# Reshaping a minibinder against a flavoprotein-like domain

A tryptophan on one of the target's helices is the landmark of this site, touched by two helices of the starting 92-residue minibinder. The target is a fumarate reductase/succinate dehydrogenase flavoprotein-like C-terminal domain-containing protein from a Deltaproteobacteria bacterium.

Target sequence: MLQQRLQKIMDEYVGGVGTWYMTSKYMLEEGFYYLGLLKEDSYHMCAENLHELLRAWENFHRILAGEAHARHIHFREETRYPGYYYRGDFLAIDDENWKCFVNSTYDKETGEWNVFKREYHQLIP

Starting binder: GPITPEELQEIIAELEEMVADAEEALENAESEREAFFAQSDLDRYQRYLEIAQAQLPAAEAGDLTPEDLVELWKDYLLENMVFPDEFLHYFH

Backbone model:
Amino acid sequence: MLQQRLQKIMDEYVGGVGTWYMTSKYMLEEGFYYLGLLKEDSYHMCAENLHELLRAWENFHRILAGEAHARHIHFREETRYPGYYYRGDFLAIDDENWKCFVNSTYDKETGEWNVFKREYHQLIP
Amino acid sequence: GPITPEELQEIIAELEEMVADAEEALENAESEREAFFAQSDLDRYQRYLEIAQAQLPAAEAGDLTPEDLVELWKDYLLENMVFPDEFLHYFH
Repeated sequence: MLQQRLQKIMDEYVGGVGTWYMTSKYMLEEGFYYLGLLKEDSYHMCAENLHELLRAWENFHRILAGEAHARHIHFREETRYPGYYYRGDFLAIDDENWKCFVNSTYDKETGEWNVFKREYHQLIP
Repeated sequence: GPITPEELQEIIAELEEMVADAEEALENAESEREAFFAQSDLDRYQRYLEIAQAQLPAAEAGDLTPEDLVELWKDYLLENMVFPDEFLHYFH
């Protein structure tokens, strides 16, 4: 149920098959609203037993990863990965501004995302 | 209701298996992307395991709820996660 909702949100707003992998600033921002509702629902989800609780918690992690994906695409105002998604409002590759990785963190106290550039030379610490 | 010590031990055993599976996936990784995801899973599951083990005294005292455990895992995840570009393909 939560994973189906996540897939629908990602498909409709973050460049899924149903939109020919197309998204935009407006579509991504609508997606943020629905991802926020989904995240809140997943945080309060009850499991029938403790074994299912671990699987439910992994759904929460998957929802966070999906929102990170959407926020990276929103931050990166270009289309660098044709075949995976297209920013319809920024169809070209922009090496002047975006020849880099994008990383993010989520602040649990404020509910805010921090999205930033990472140089290609610094892969993973 | 409260998590019993026996229920917590069952979760710990499940997490131990998940850690072992992630270790195997890391050893068998055929690309840097596969190694990254396997290492990410390993780090996360090892920490979930440590957190669960640390809660055994609370479970023995009858003081551990499912919500408590989820909150502790959430605190770790949200404080220690960097979401790099490699997650771009997570949903494809």

All structures and outcomes are computed, not measured, with each effect read from how the predicted interfaces score. Every mutant is built on and compared with the current lead, initially the starting binder, and its replacements are kept only if it takes that place.

## p.Glu10Asp + p.Glu86Tyr

What happens when two glutamates become aspartate and tyrosine?

The pair is predicted to be harmless, and the lead stays. Binder Glu86 gives up its salt bridge to target Arg118 and its contact with target Ile124, while binder Glu10 only grazes the target to begin with. Neither new residue finds a steady partner, so the bridge appears dispensable here.

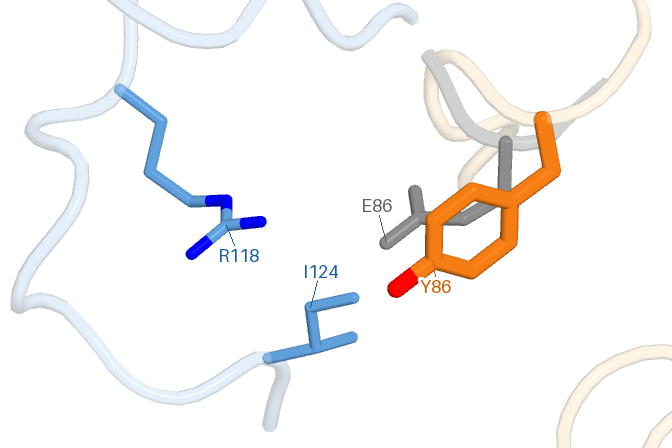
p.Glu86Tyr near target Arg118 and Ile124, with the old side chain gray, the new one orange and target residues blue. In every panel, a dashed line is a polar contact in that particular model; only those that persist from model to model count as bonds in the text.

## p.Phe83His + p.Pro84Gln

How do histidine and glutamine fare in the loop before helix 4?

This mutant ranks lower and cannot be placed reliably on the target. In the lead, binder Phe83 nestles among target Leu64, Ala65, Ala68 and Trp113. Histidine may be too polar for that pocket, though losing the rigid proline could also matter.

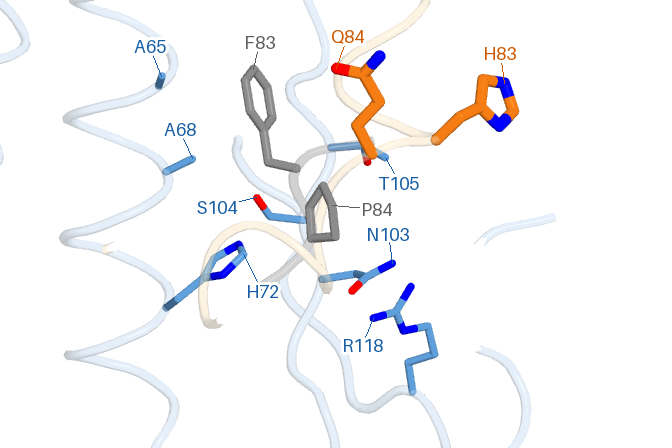
p.Phe83His + p.Pro84Gln laid onto the earlier pose, near target Ala65, Ala68, His72 and Ser104.

## p.Val70Ile

What does a change from valine to isoleucine do in helix 3?

The ranking is essentially unchanged. Binder Ile70 retains valine's contact with target Leu53 and also reaches target Trp57, but the added hydrophobic contact brings no evident benefit.

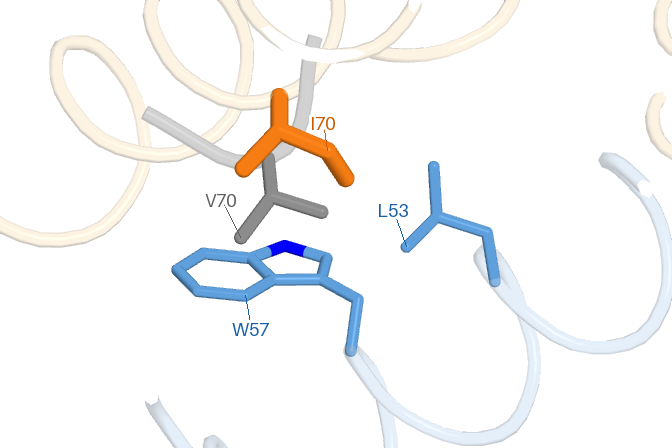
p.Val70Ile beside target Leu53 and Trp57.

## p.Tyr45Arg + p.Glu86Leu

What comes of arginine in helix 2 together with leucine in helix 4?

The result is inferior by the score. In the lead, binder Tyr45 lies against target Glu58 and hydrogen-bonds to it, while binder Glu86 pairs with target Arg118. The mutant has no trustworthy pose. Since position 86 tolerates tyrosine, suspicion falls on position 45, but neither replacement is tested alone.

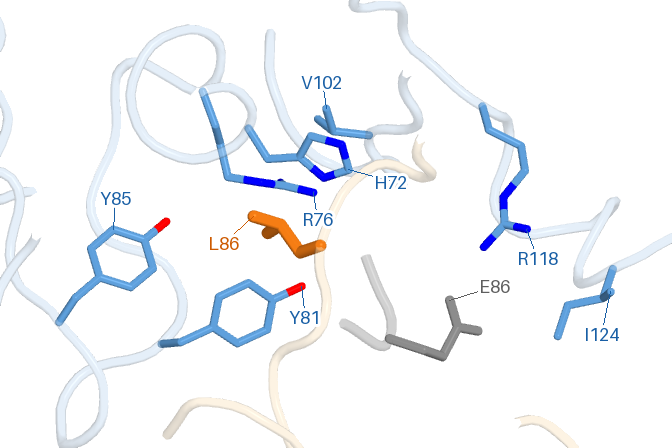
p.Glu86Leu laid onto the earlier pose, near target Arg76, Arg118 and Ile124.

## p.Glu7Gln

Does it matter if this helix 1 glutamate becomes a neutral amide?

The replacement is predicted to be neutral. Binder Glu7 rests on target Leu50, whereas glutamine only brushes it, and binder Ile11 loses that contact too. The charge seems unnecessary beside this nonpolar residue.

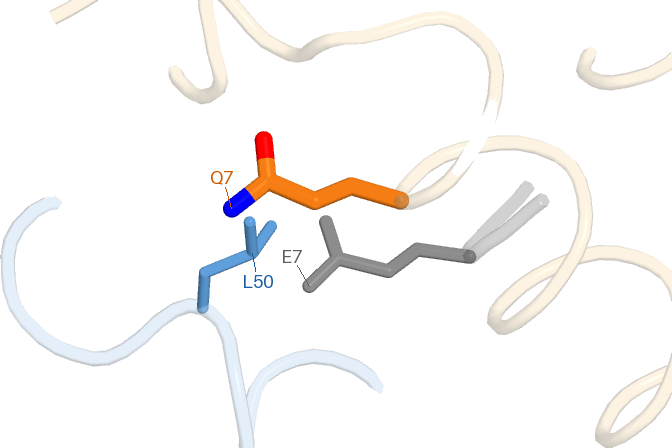
p.Glu7Gln beside target Leu50.

## p.Pro84Ser + p.Phe87Asn

What if two lightly engaged nonpolar residues become serine and asparagine?

The mutant ranks level with the current lead. Binder Ser84 forms a hydrogen bond to target Asn103, while binder Asn87 has no lasting contact. The backbone of binder Phe83 loses its bond to target His72, so gains and losses may cancel.

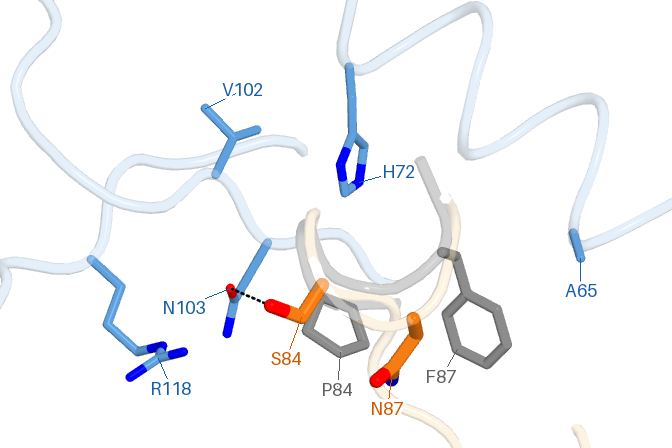
p.Pro84Ser + p.Phe87Asn near target Ala65, His72 and Asn103.

## p.His89Phe

How does phenylalanine compare with histidine in helix 4?

It is expected to enhance affinity, and this mutant becomes the current lead. Both rings lie against target Tyr84, but the more hydrophobic phenyl ring is probably the better partner for that aromatic surface. Nearby, binder His92 gains a hydrogen bond to the backbone of target Gly15.

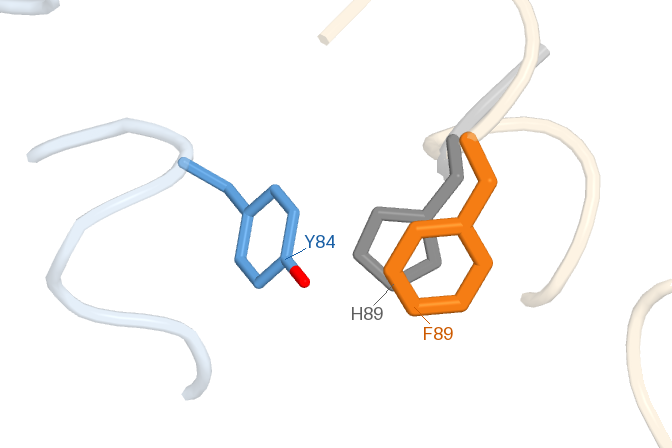
p.His89Phe beside target Tyr84.

## p.Arg44Leu + p.Phe91Trp

What follows from leucine at position 44 and tryptophan at 91?

This mutant ranks far lower, and its placement is uncertain. Leucine cannot reproduce binder Arg44's salt bridge to target Glu58 or its hydrogen bond to target His61. Binder Phe91 occupies a pocket that includes target Leu6, Met10, Ala65 and Gly66, where tryptophan may be too bulky. Either replacement could be responsible.

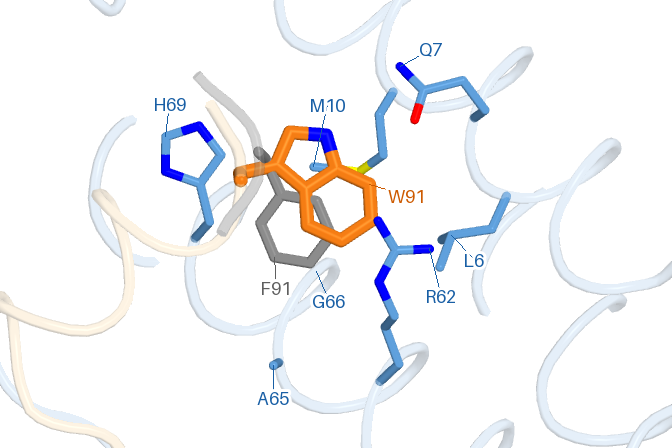
p.Phe91Trp among target Leu6, Met10, Arg62, Ala65, Gly66 and His69.

## p.Arg44His + p.Glu67Gln

How does histidine serve at position 44, alongside glutamine at 67?

The combination is predicted to be harmful. Binder His44 still touches target His61 but loses the hydrogen bond to it and the salt bridge to target Glu58. Binder Tyr45 also lets go of that glutamate. Binder Gln67 gains a bond to the backbone of target Ala47, apparently too little to compensate. Histidine, shorter and mostly uncharged, seems a poor substitute for arginine here.

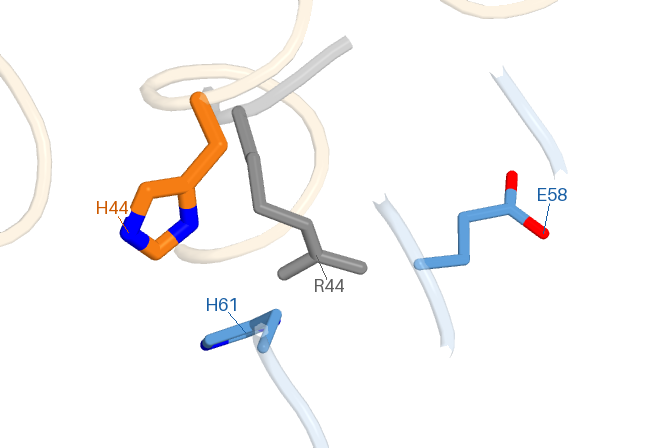
p.Arg44His beside target Glu58 and His61.

## p.Leu88Asn + p.His92Arg

What do asparagine and arginine bring to the binder's C-terminal end?

The two designs are comparable by the score. Binder position 88 trades packing against target His69, Tyr81 and Tyr84 for hydrogen bonds to target His69 and His72. Binder Arg92 keeps histidine's bonds to the target backbone at Gly15 and Tyr84, adds one at Val14, and loses the bond to target His69. New polar contacts may offset the lost packing.

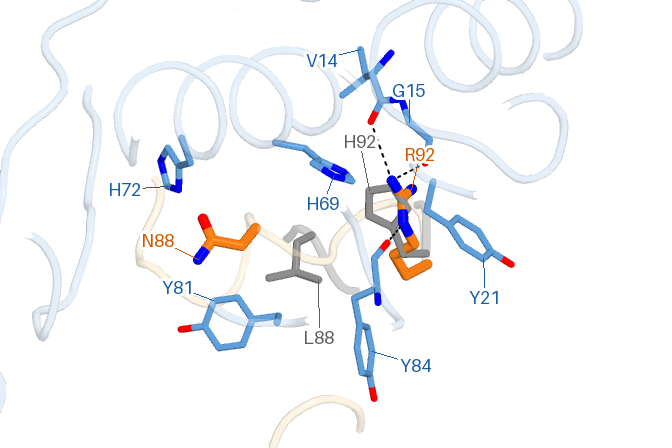
p.Leu88Asn + p.His92Arg near target Val14, Gly15, His69, His72 and Tyr84.

## p.Glu10Asp + p.Lys74Arg

What is the effect of two replacements that each preserve charge?

The mutant is superior by the score, and both are carried forward. Binder Arg74 lies against target Tyr43 and Trp57 just as lysine does, and binder Asp10 has no steady partner. The contacts do not explain the gain, and neither replacement can be credited alone.

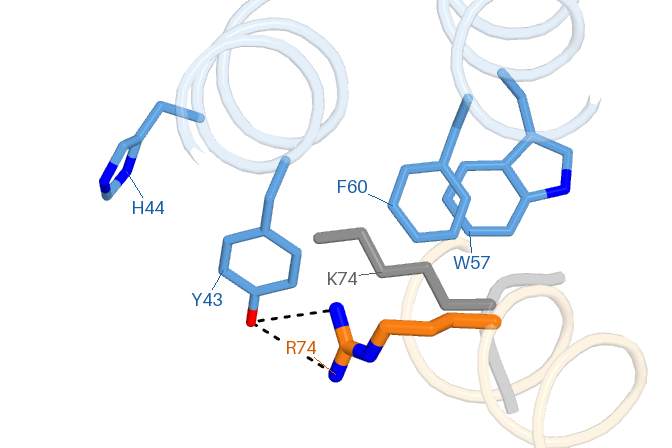
p.Lys74Arg near target Tyr43, His44, Trp57 and Phe60.

## p.Asp85His + p.Phe87Leu

How does helix 4 respond to histidine at 85 and leucine at 87?

The pair is expected to reduce affinity sharply, and no dependable pose emerges. In the lead, binder Asp85 forms a salt bridge with target Arg76 and hydrogen bonds to target Tyr81 and the backbone of target Val102. Binder Phe87 merely leans on target Ala65. Disruption of the aspartate's network is the likelier cause, though it is not isolated.

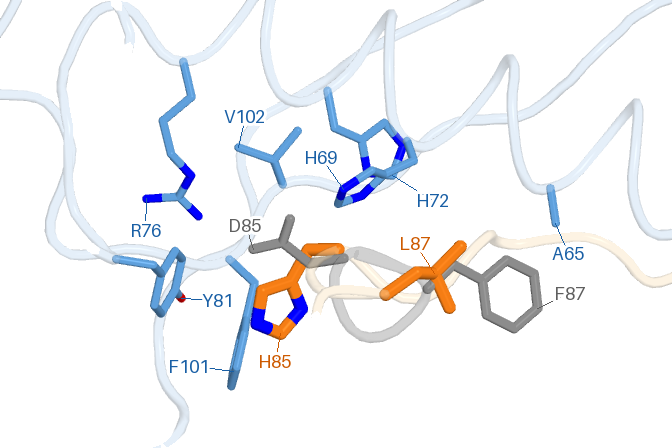
p.Asp85His + p.Phe87Leu near target Ala65, Arg76, Tyr81 and Val102.

## p.Arg74Met + p.Met81Tyr

Where do methionine at 74 and tyrosine at 81 leave the design?

It ranks far higher and becomes the current lead. Binder Met74 keeps the contacts with target Tyr43 and Trp57 and adds target Phe60, Tyr106 and Lys108. A flexible, uncharged side chain plausibly suits this aromatic cluster and avoids repelling the lysine. Binder Tyr81 preserves methionine's contact with target His61 and adds a hydrogen bond to it. Both replacements may contribute.

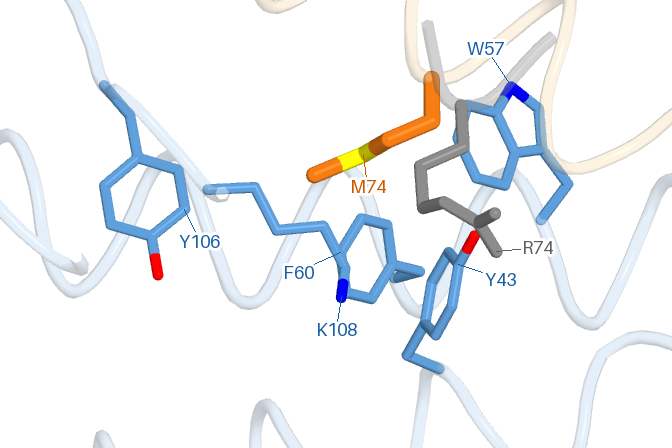
p.Arg74Met among target Tyr43, Trp57, Phe60, Tyr106 and Lys108.

## p.Glu7Ile

What happens when position 7 turns hydrophobic?

Isoleucine is predicted to be harmful. It touches target Leu50, as glutamate does, so the local contacts offer no explanation. Farther away, binder Tyr81 loses its hydrogen bond to target His61, which may reflect a shift in the pose.

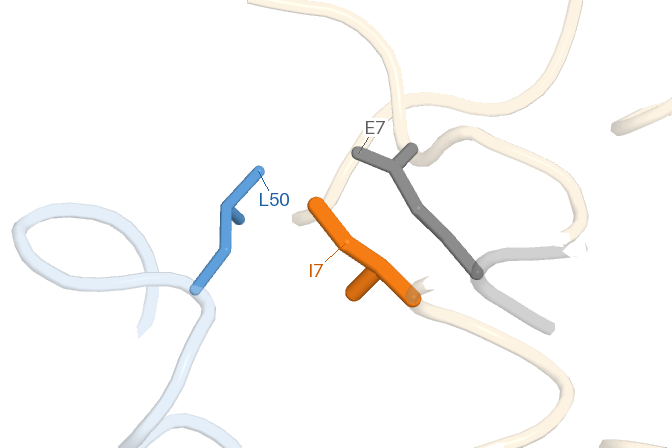
p.Glu7Ile beside target Leu50.

## p.Glu7Gln + p.Phe83Arg

How does glutamine at 7 combine with arginine at 83?

This mutant is markedly inferior by the score. Binder Arg83 keeps the backbone pairing with target Ser104 and still touches target Ala68, but loses target Leu64, Ala65 and Trp113. Binder Gln7 stays on target Leu50 and is neutral by itself in the starting design. The probable cause is therefore a charge where the pocket favors a nonpolar ring.

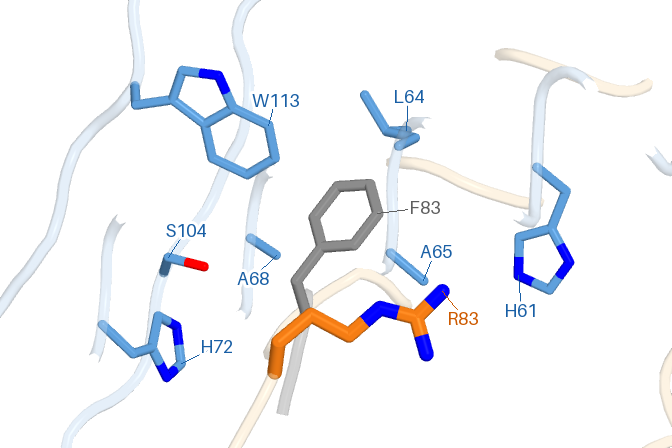
p.Phe83Arg near target Leu64, Ala65, Ala68, Ser104 and Trp113.

## p.Val70Ile

What does isoleucine at 70 do in the current lead?

This time it ranks lower. Binder Val70 now touches target Tyr43, Cys46 and Trp57, and isoleucine keeps these while adding target Leu53. Since the same replacement is neutral in the starting design, context seems to matter. Crowding near binder Met74 is possible, but the contacts do not establish it.

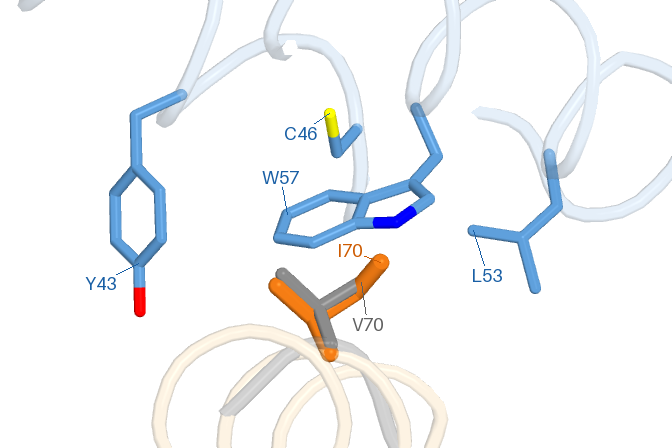
p.Val70Ile among target Tyr43, Cys46, Leu53 and Trp57.

## p.Pro84Ile + p.Leu88Asn

What results from isoleucine in the loop and asparagine in helix 4?

The pair is predicted to be very harmful. Binder Ile84 settles against target Asn103 and Pro125, whereas proline only skims the target. Binder position 88 leaves target His69, Tyr81 and Tyr84 for target Phe101 and Leu123, suggesting that helix 4 is displaced. Asparagine at 88 and serine at 84 are each tolerated in other mutants, so the trouble may lie in the branched isoleucine or in this combination.

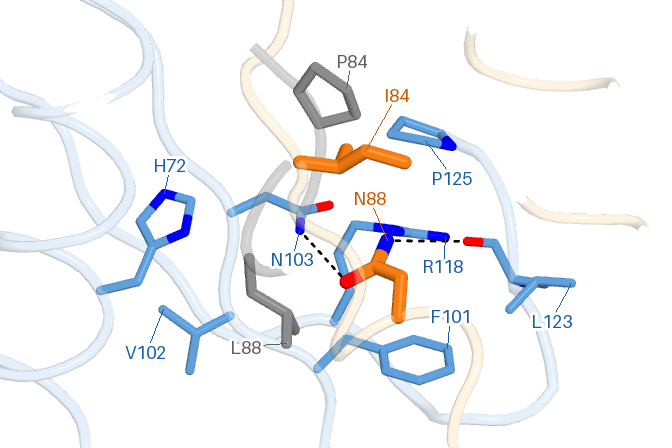
p.Pro84Ile + p.Leu88Asn, with the old binder laid onto the new pose, near target Phe101, Asn103, Leu123 and Pro125.

## p.Glu10Asp + p.Lys74Met + p.Met81Tyr + p.His89Phe

The best design overall carries these replacements. It ranks far higher than the starting binder, and its interface is predicted with confidence.

Final binder: GPITPEELQDIIAELEEMVADAEEALENAESEREAFFAQSDLDRYQRYLEIAQAQLPAAEAGDLTPEDLVELWMDYLLENYVFPDEFLFYFH

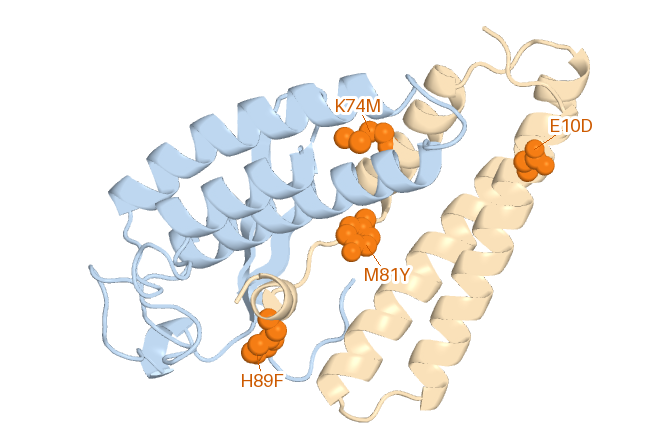
The whole final complex, with the target pale blue, the binder pale orange and side chains that differ from the start as orange spheres.

## What does this target want from a binder?

The predictions favor nonpolar packing around target Trp57, supplied by binder Tyr48, Val70, Trp73, Met74 and Leu77. They also favor phenylalanine at binder positions 83, 89 and 91: the first in the pocket by target Leu64 and Trp113, the second against target Tyr84, and the third beside target Met10 and Gly66.

Among polar contacts, they favor binder Arg44 and Tyr45 facing target Glu58, binder Asp85 facing target Arg76, and binder Tyr81 hydrogen-bonding to target His61. Backbone bonds from binder positions 83 and 85 to the target strand at Ser104 and Val102 complete the arrangement. Much of this evidence comes from paired replacements, so most individual roles are inferred.

The predictions disfavor polar or charged residues at binder position 83, and mutants that remove binder Arg44, Tyr45 or Asp85 or enlarge Phe91. Added hydrophobicity is no general remedy: on the final design, mutants with isoleucine at 7, 70 or 84 all rank lower.